# Mutating a nanobody against a FeS cluster biogenesis domain

The target was a FeS cluster biogenesis domain-containing protein from Eubacteriales.

Target sequence: MSIELTQAAKDQLDKMLSDDRYMRIALNKTGCCNFTLDFYVDRMRSKDELIDVDGYGFLISELEKPILDSVVKIDYGRKGIFKDFRAVMR

Starting nanobody, numbered sequentially along the chain: QVQLQESGGGLVQPGGSLRLSCTASESIFNLVFMGWYRQISGKERELVARITTAKGKTDYSDSVKGRFTITRDNTKNTVYLQMNSLKRGDTAVYYCNAFLWRGSRFSLIWGQGTQVTVSS

The predicted pose of the binder on its target:
Amino acid sequence: MSIELTQAAKDQLDKMLSDDRYMRIALNKTGCCNFTLDFYVDRMRSKDELIDVDGYGFLISELEKPILDSVVKIDYGRKGIFKDFRAVMR
Amino acid sequence: QVQLQESGGGLVQPGGSLRLSCTASESIFNLVFMGWYRQISGKERELVARITTAKGKTDYSDSVKGRFTITRDNTKNTVYLQMNSLKRGDTAVYYCNAFLWRGSRFSLIWGQGTQVTVSS
């Protein structure tokens, strides 16, 4: 996996993460056949894989692995009227 | 909307081979993976094989490893499933699927399915 973080994403992660906290990337079902990638702070669980993304620890499961092969970078910025993380796809 | 069309199913004797094809109705530029699932009568749909577009990584269920091979022809928007050394337990409806993205959303689309029957 060769995923880069934007400076905005790094700045936000520096504010949010601590010793035993990592950013989780989770595939979330939003309908019968529709999904989103969600980002939230979480603790590592026994079935998680911890991956290095540009020097930061991220948690994933087997579900996200094939999707992350298509991700170029992770950004943090405007999502409508809120700010959030997003994956930039290749 | 993209539609998937499977072909290649049929009746075959144990130990035989079949090759399934799945063609998308149009080019899929934002494709994450394509793959094959199957539904054995009385059971839930299960993964058979999957291939990613970015790195061509393949994933197989344990029950088919070494016997089935998934390949992708990017020029024809087609994936193939070569099924060798077929067993009675491989009898199922085989479904092609594709996982694609648009903006921040992902969608899983399915074909109609093709019957594979392994019987002597």

All structures and all gains or losses in binding were computed, and none was checked by experiment.

## Design 1: S104G and S107H

The starting nanobody served as the first reference, and two serines in its CDR3 were mutated. Ser104 only grazed the target strand at Phe35 and Thr36, while Ser107 formed a hydrogen bond to the target's Asn34.

Predicted affinity decreased sharply, and the reference was kept. No reliable binding mode emerged. Histidine may have been too bulky to reproduce the serine's hydrogen bond, or glycine may have loosened the loop, but the two effects could not be separated.

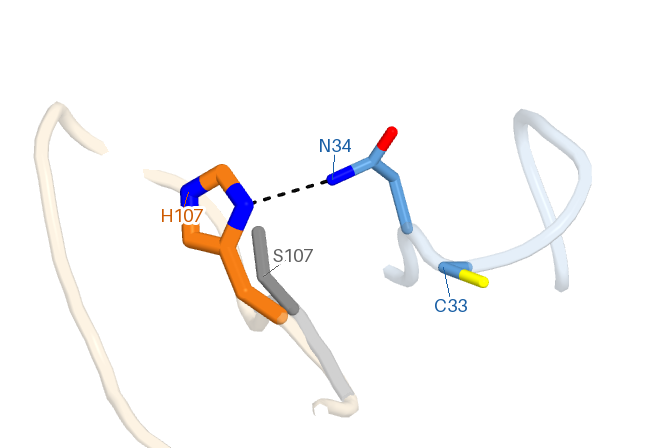
The S107H mutation is shown near Cys33 and Asn34, with the old side chain in gray, the new one in orange and the target's residues in blue. The close-ups each come from a single predicted structure, whose polar contacts are dashed; some don't hold up in repeat predictions, and the text doesn't count them.

## Design 2: R105Q

Arg105 of CDR3, which lay at the edge of the interface and brushed the target's Phe35 and Thr36, was replaced by glutamine.

The calculation favored this mutation, and the design became the reference. Gln105 kept those light contacts and also came near the target's Thr30 and Asn34. Such glancing contacts hardly explained the gain, although a shorter, neutral side chain may have been easier to accommodate than an arginine with no salt bridge to the target.

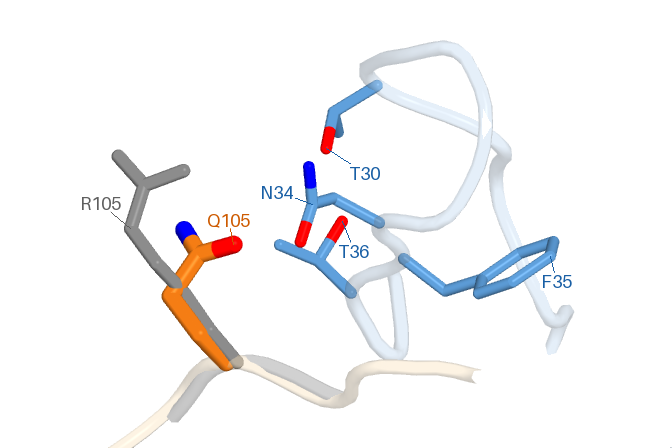
R105Q is shown with the target's Thr30, Asn34, Phe35 and Thr36.

## Design 3: F99Y

Phe99 of CDR3 rested against a hydrophobic patch formed by the target's Leu27, Phe35 and Ile67. Mutation to tyrosine added a hydroxyl group to its ring.

The result was a large decrease in predicted affinity, so Design 2 remained the reference. The nanobody could no longer be placed on the target with confidence. The patch probably offered the hydroxyl neither room nor a hydrogen-bonding partner to repay the cost of leaving water.

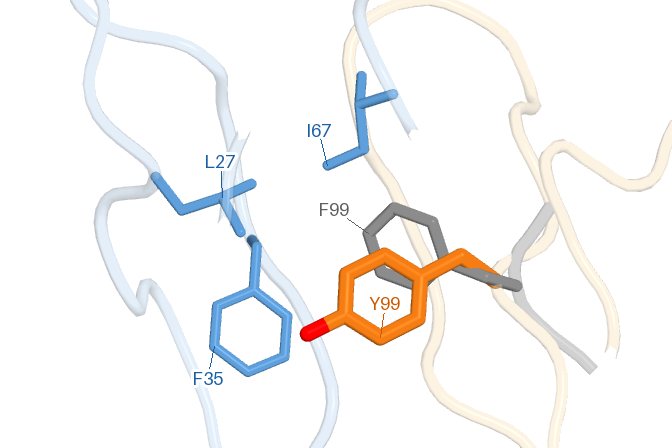
F99Y is shown against the target's Leu27, Phe35 and Ile67.

## Design 4: S104N

The CDR3 residue Ser104, in marginal contact with the target's Phe35 and Thr36, was changed to asparagine.

Predicted affinity was essentially unchanged, and the mutation was not adopted. Asn104 reached toward the target's Lys79 and Arg86 as well, but all its contacts remained faint. The position was probably exposed enough to accept either small polar side chain.

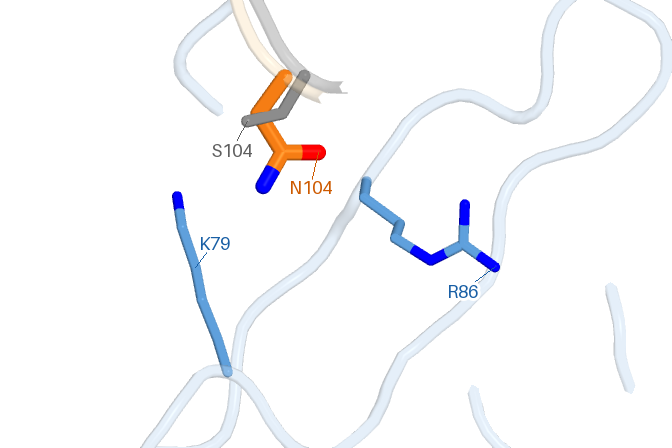
S104N is shown with the target's Lys79 and Arg86.

## Design 5: W101V, F106Q and L108V

Three CDR3 residues were mutated together. Trp101 lay against the target's Met89. Phe106 made a main-chain hydrogen bond with the target's Phe35 and packed against Phe35, Thr36, Leu37, Ile67 and Met89. Leu108 was joined to the target's Cys33 by another main-chain hydrogen bond.

The combination was strongly disfavored by the calculation and was discarded. It yielded no dependable model of the complex. Removing two aromatic side chains and placing a polar amide on a largely hydrophobic surface plausibly undermined the interface, though no single mutation could be blamed.

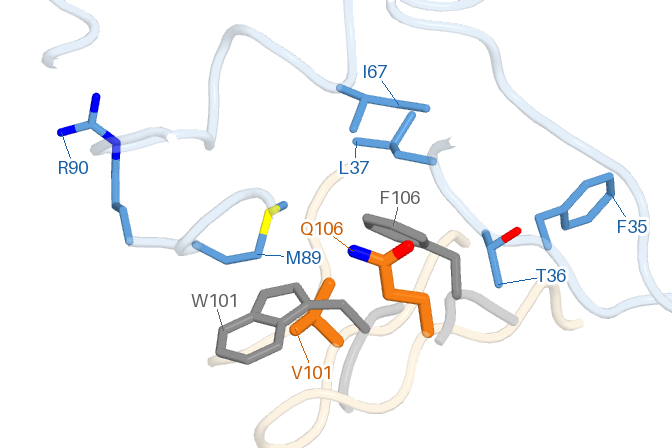
F106Q and W101V are laid onto the earlier design's pose, beside the target's Phe35, Thr36, Leu37, Ile67, Met89 and Arg90.

## Design 6: R50W

In the reference, Arg50 of CDR2 leaned on Pro66 in a target helix. It was replaced by tryptophan.

Predicted affinity decreased, and the reference stood. Trp50 still packed against Pro66, so the contacts did not account for the loss. Aromatic rings often stack well on proline, but the long, flexible arginine may have fitted this site better.

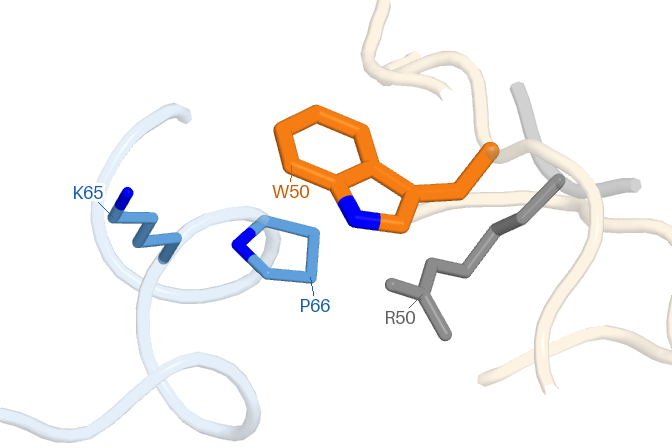
R50W is shown beside the target's Lys65 and Pro66.

## Design 7: R50K, F106L and L108M

This design altered the nanobody's Arg50, which touched the target's Pro66, and Phe106, which spanned the surface from Phe35 to Met89. It also altered Leu108, whose backbone bonded to the target's Cys33.

The calculation disfavored the set, and none of it was retained. Both main-chain hydrogen bonds survived, but Leu106 no longer reached the target's Thr36 or Met89, and Lys50 had no persistent contact. The nanobody's Phe33 and Thr52 also left Pro66, and Thr52 lost a hydrogen bond to the target's Asp69.

New contacts appeared from the nanobody's Val32 to Pro66, Lys55 to Asp69 (a salt bridge) and Trp101 to Ile67. The interface had apparently shifted without making up for the lost packing.

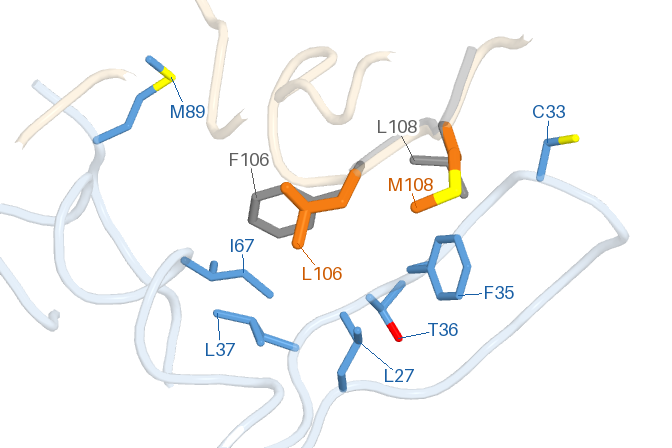
F106L and L108M are shown with the target's Leu27, Cys33, Phe35, Thr36, Leu37, Ile67 and Met89.

## Design 8: F99L, W101Y and Q105L

In CDR3, Phe99 covered the target's Leu27, Phe35 and Ile67, Trp101 contacted Met89, and Gln105 skimmed Thr30 and the strand from Asn34 to Thr36. All three were replaced.

A decrease in predicted affinity left Design 2 as the reference. Tyr101 maintained the contact with Met89 and Leu105 settled against Asn34, but Leu99 reached only Ile67. Incomplete coverage of the hydrophobic patch was a likely cause, although this design did not isolate it.

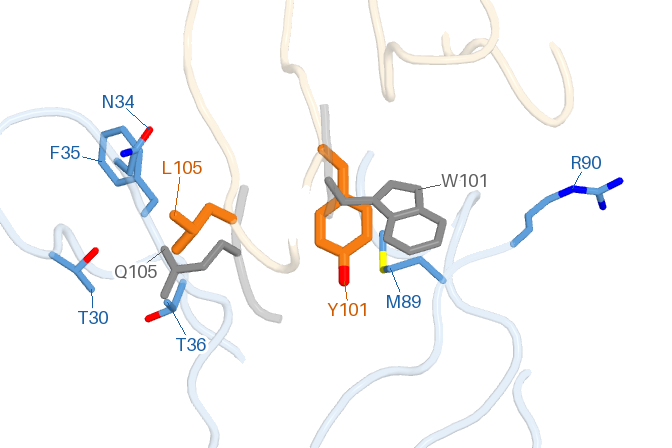
Q105L and W101Y are shown with the target's Thr30, Asn34, Phe35, Thr36, Met89 and Arg90.

## Design 9: F33P and R50E

Phe33 of CDR1 and Arg50 of CDR2 both packed against the target's Pro66. They were mutated to proline and glutamate, respectively.

Predicted affinity decreased greatly, and both mutations were dropped. The position of the nanobody became uncertain. Proline removed an aromatic face and may have distorted the CDR1 backbone, while glutamate reversed a charge near a helical region carrying the target's acidic Glu62 and Asp69. Either could have contributed.

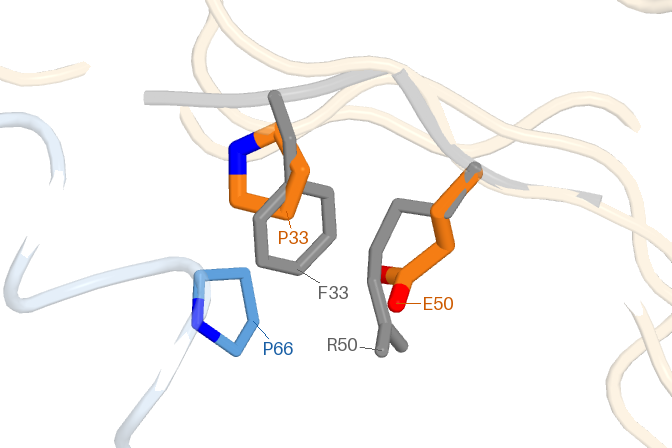
F33P and R50E are laid onto the earlier design's pose near the target's Pro66.

## Design 10: R50S and F106G

Two large nanobody side chains were cut back: Arg50, on the target's Pro66, and Phe106, on the surface around the target's Phe35, Leu37 and Ile67.

This pair was disfavored by the calculation and was not carried forward. Ser50 made no lasting contact, and Gly106 kept only the main-chain hydrogen bond to Phe35. The nanobody's Trp101 picked up Thr36 and Leu37 on the target, while Phe99 lost Leu27. Tryptophan may have partly filled the vacated space, which would explain why the complex persisted without the phenyl ring.

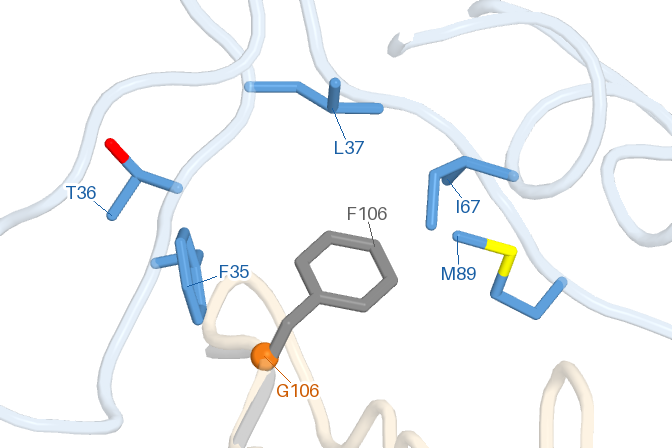
F106G is shown with the target's Phe35, Thr36, Leu37, Ile67 and Met89.

## Design 11: F33K

Phe33 of CDR1, which lay against the target's Pro66, was changed to lysine.

Predicted affinity decreased steeply, leaving the reference in place. No convincing bound arrangement was found. Because this mutation stood alone, it showed that position 33 mattered in the model, probably because a flexible, charged chain could not replace a flat, nonpolar ring against proline.

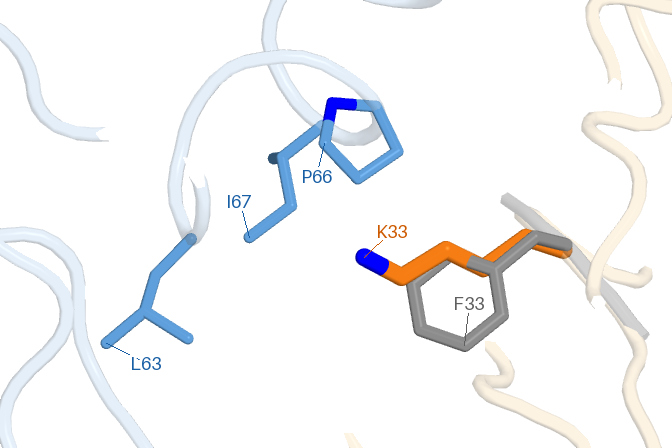
F33K is laid onto the earlier design's pose beside the target's Leu63, Pro66 and Ile67.

## Design 12: A54F and F106I

Ala54 of CDR2 sat against the target's helical Asp69 and Ser70, and Phe106 of CDR3 made its broad contact around the target's Phe35. The first was enlarged to phenylalanine and the second changed to isoleucine.

The calculation strongly disfavored the design, which was set aside. Phe54 lay on the target's Arg90 instead of the helix. Ile106 retained its main-chain hydrogen bond but packed only on Phe35, and the nanobody's Trp101 gained contacts with the target's Ile67, Val71 and Ala87. Since even glycine at 106 had cost less in Design 10, the bulk at 54 or the branching of isoleucine may have added to the penalty.

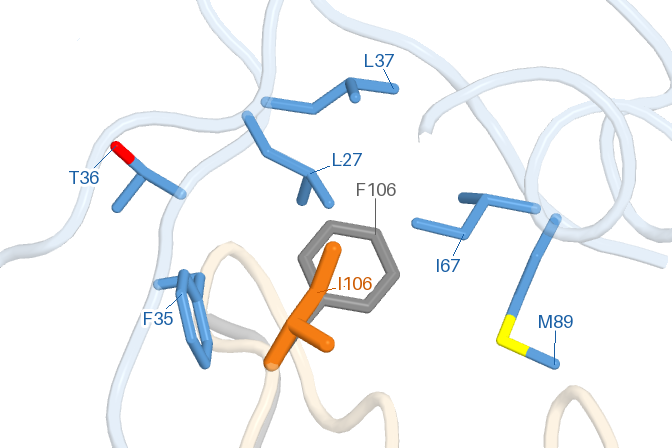
F106I is shown with the target's Leu27, Phe35, Thr36, Leu37, Ile67 and Met89.

## Design 13: K55S and L108A

Lys55 of CDR2 packed against the target's Asp69 and hydrogen-bonded to it through the nanobody backbone. Leu108 of CDR3 made its main-chain bond with the target's Cys33. Both side chains were shortened.

Predicted affinity increased, and this design, which still carried R105Q, became the reference. Ser55 kept the backbone bond and added a side-chain hydrogen bond to Asp69, although the nanobody's Lys57 ceased to pack on that residue. Ala108 preserved the bond to Cys33, which did not require a large side chain. A short hydroxyl may have engaged the carboxylate better than a mobile lysine, but either mutation could have supplied the gain.

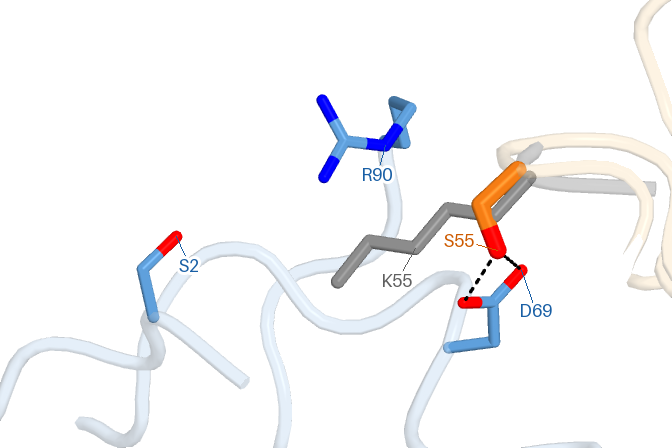
K55S is shown with the target's Ser2, Asp69 and Arg90.

## Design 14: T53S, S55H and W101Y

In CDR2, Thr53 had no consistent contact with the target, whereas Ser55 was hydrogen-bonded to the target's Asp69. They were mutated along with Trp101, the CDR3 residue on the target's Met89.

The three mutations were favored by the calculation and entered the new reference. His55 retained the hydrogen bonds to Asp69, added one to its backbone and packed against it. Ser53 grazed the target's Arg90, the backbone of the nanobody's Ala54 bonded to Arg90, and Lys57 again packed on Asp69. Tyr101 stayed on Met89.

The richer polar network around CDR2 was a plausible source of the gain, though the credit could not be divided. W101Y had also appeared in the disfavored Design 8, so its own effect remained unknown.

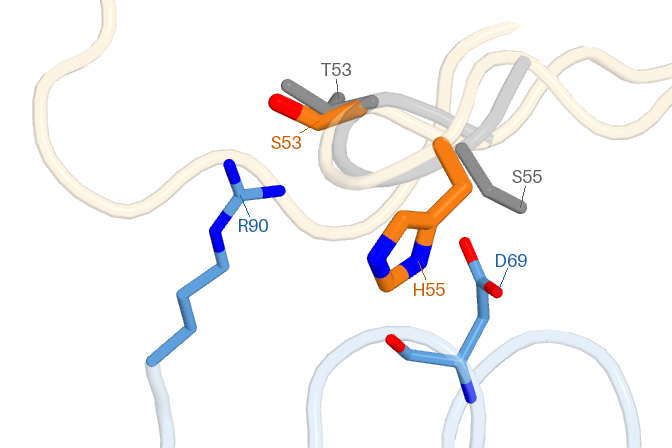
S55H and T53S are shown with the target's Asp69 and Arg90.

## Design 15: F99M, G103S and S107P

These mutations all fell in CDR3. Phe99 occupied the target's Leu27, Phe35 and Ile67 patch, Gly103 had no stable contact, and Ser107 hydrogen-bonded to the target's Asn34.

A large decrease in predicted affinity followed, and Design 14 remained the reference. The modelled complex was unreliable. Methionine lacked the flat ring of Phe99, serine may have restricted the loop at 103, and proline removed the hydroxyl at 107 while constraining a backbone that ran along the target. Their separate contributions were unresolved.

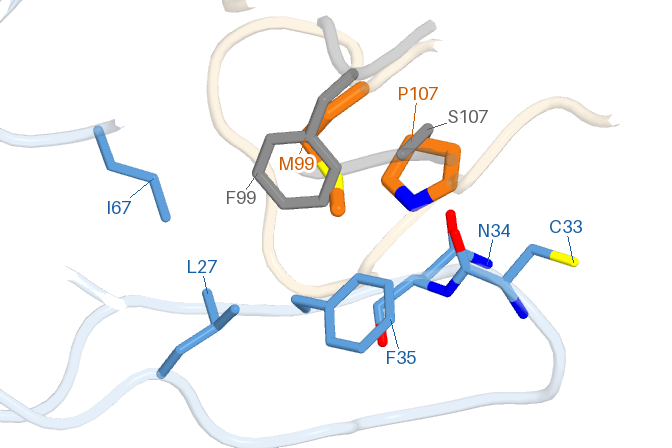
F99M and S107P are laid onto the earlier design's pose with the target's Leu27, Cys33, Asn34, Phe35 and Ile67.

## Design 16: F33Y, S104G and S107P

The nanobody's Phe33, on the target's Pro66, was mutated together with Ser104, which brushed Phe35 and Thr36, and Ser107, the partner of Asn34.

The design was heavily disfavored by the calculation and was not kept. Again, no binding mode could be trusted. Every design that replaced Ser107 or Phe33 had behaved this way, suggesting that both were sensitive positions. However, Ser107 was never mutated alone, nor was tyrosine at 33 tested by itself.

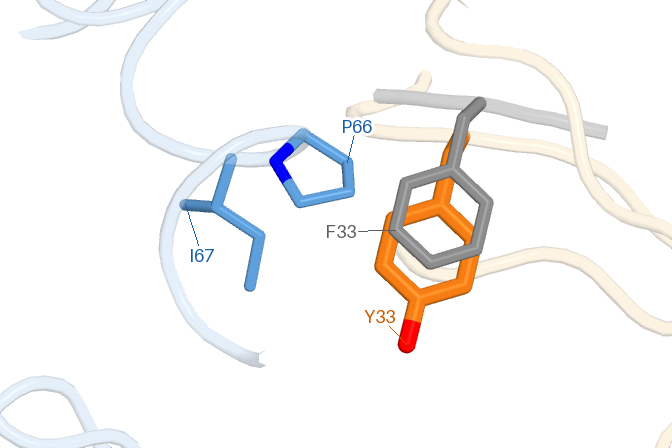
F33Y is shown beside the target's Pro66 and Ile67.

## The final nanobody

Design 14 was the best overall. It differed from the start by T53S, K55H (by way of serine), W101Y, R105Q and L108A. Its predicted affinity was much higher than that of the starting nanobody, and its interface was modelled with confidence.

Final sequence: QVQLQESGGGLVQPGGSLRLSCTASESIFNLVFMGWYRQISGKERELVARITSAHGKTDYSDSVKGRFTITRDNTKNTVYLQMNSLKRGDTAVYYCNAFLYRGSQFSAIWGQGTQVTVSS

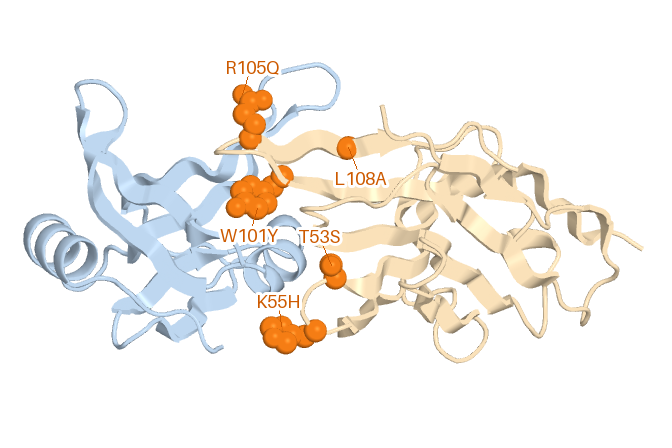
The final complex is shown with the target in pale blue, the nanobody in pale orange and the side chains that differ from the start as orange spheres.

## What the predictions favored on this target

The predictions favored phenylalanine at nanobody positions 99 and 106, covering the target's Leu27, Phe35, Leu37, Ile67 and Met89, with an aromatic residue at 101 also resting on Met89. The best designs aligned CDR3 with the target through main-chain hydrogen bonds from 106 to Phe35 and from 108 to Cys33, and through Ser107 to Asn34. Alanine sufficed at 108, glutamine was preferred to arginine at 105, and serine or asparagine served at 104.

On the target helix, the calculations favored the nanobody's Phe33 and Arg50 against Pro66, with Val32 beside Ile67. The target's Asp69 was best served by hydrogen-bonding residues, Thr52 and His55, and a salt bridge from Lys57. A small Ala54 lay alongside and bonded to the target's Arg90 through its backbone. The nanobody's Asp59 remained close to the like-charged Glu62 of the target, a possible repulsion that was never tested.

The clearest changes to avoid, each disfavored on its own, were a ring hydroxyl at 99, lysine at 33 and tryptophan at 50. Combined mutations also argued, less directly, against nonaromatic residues at 99 or 106, bulk at 54 and replacement of Ser107.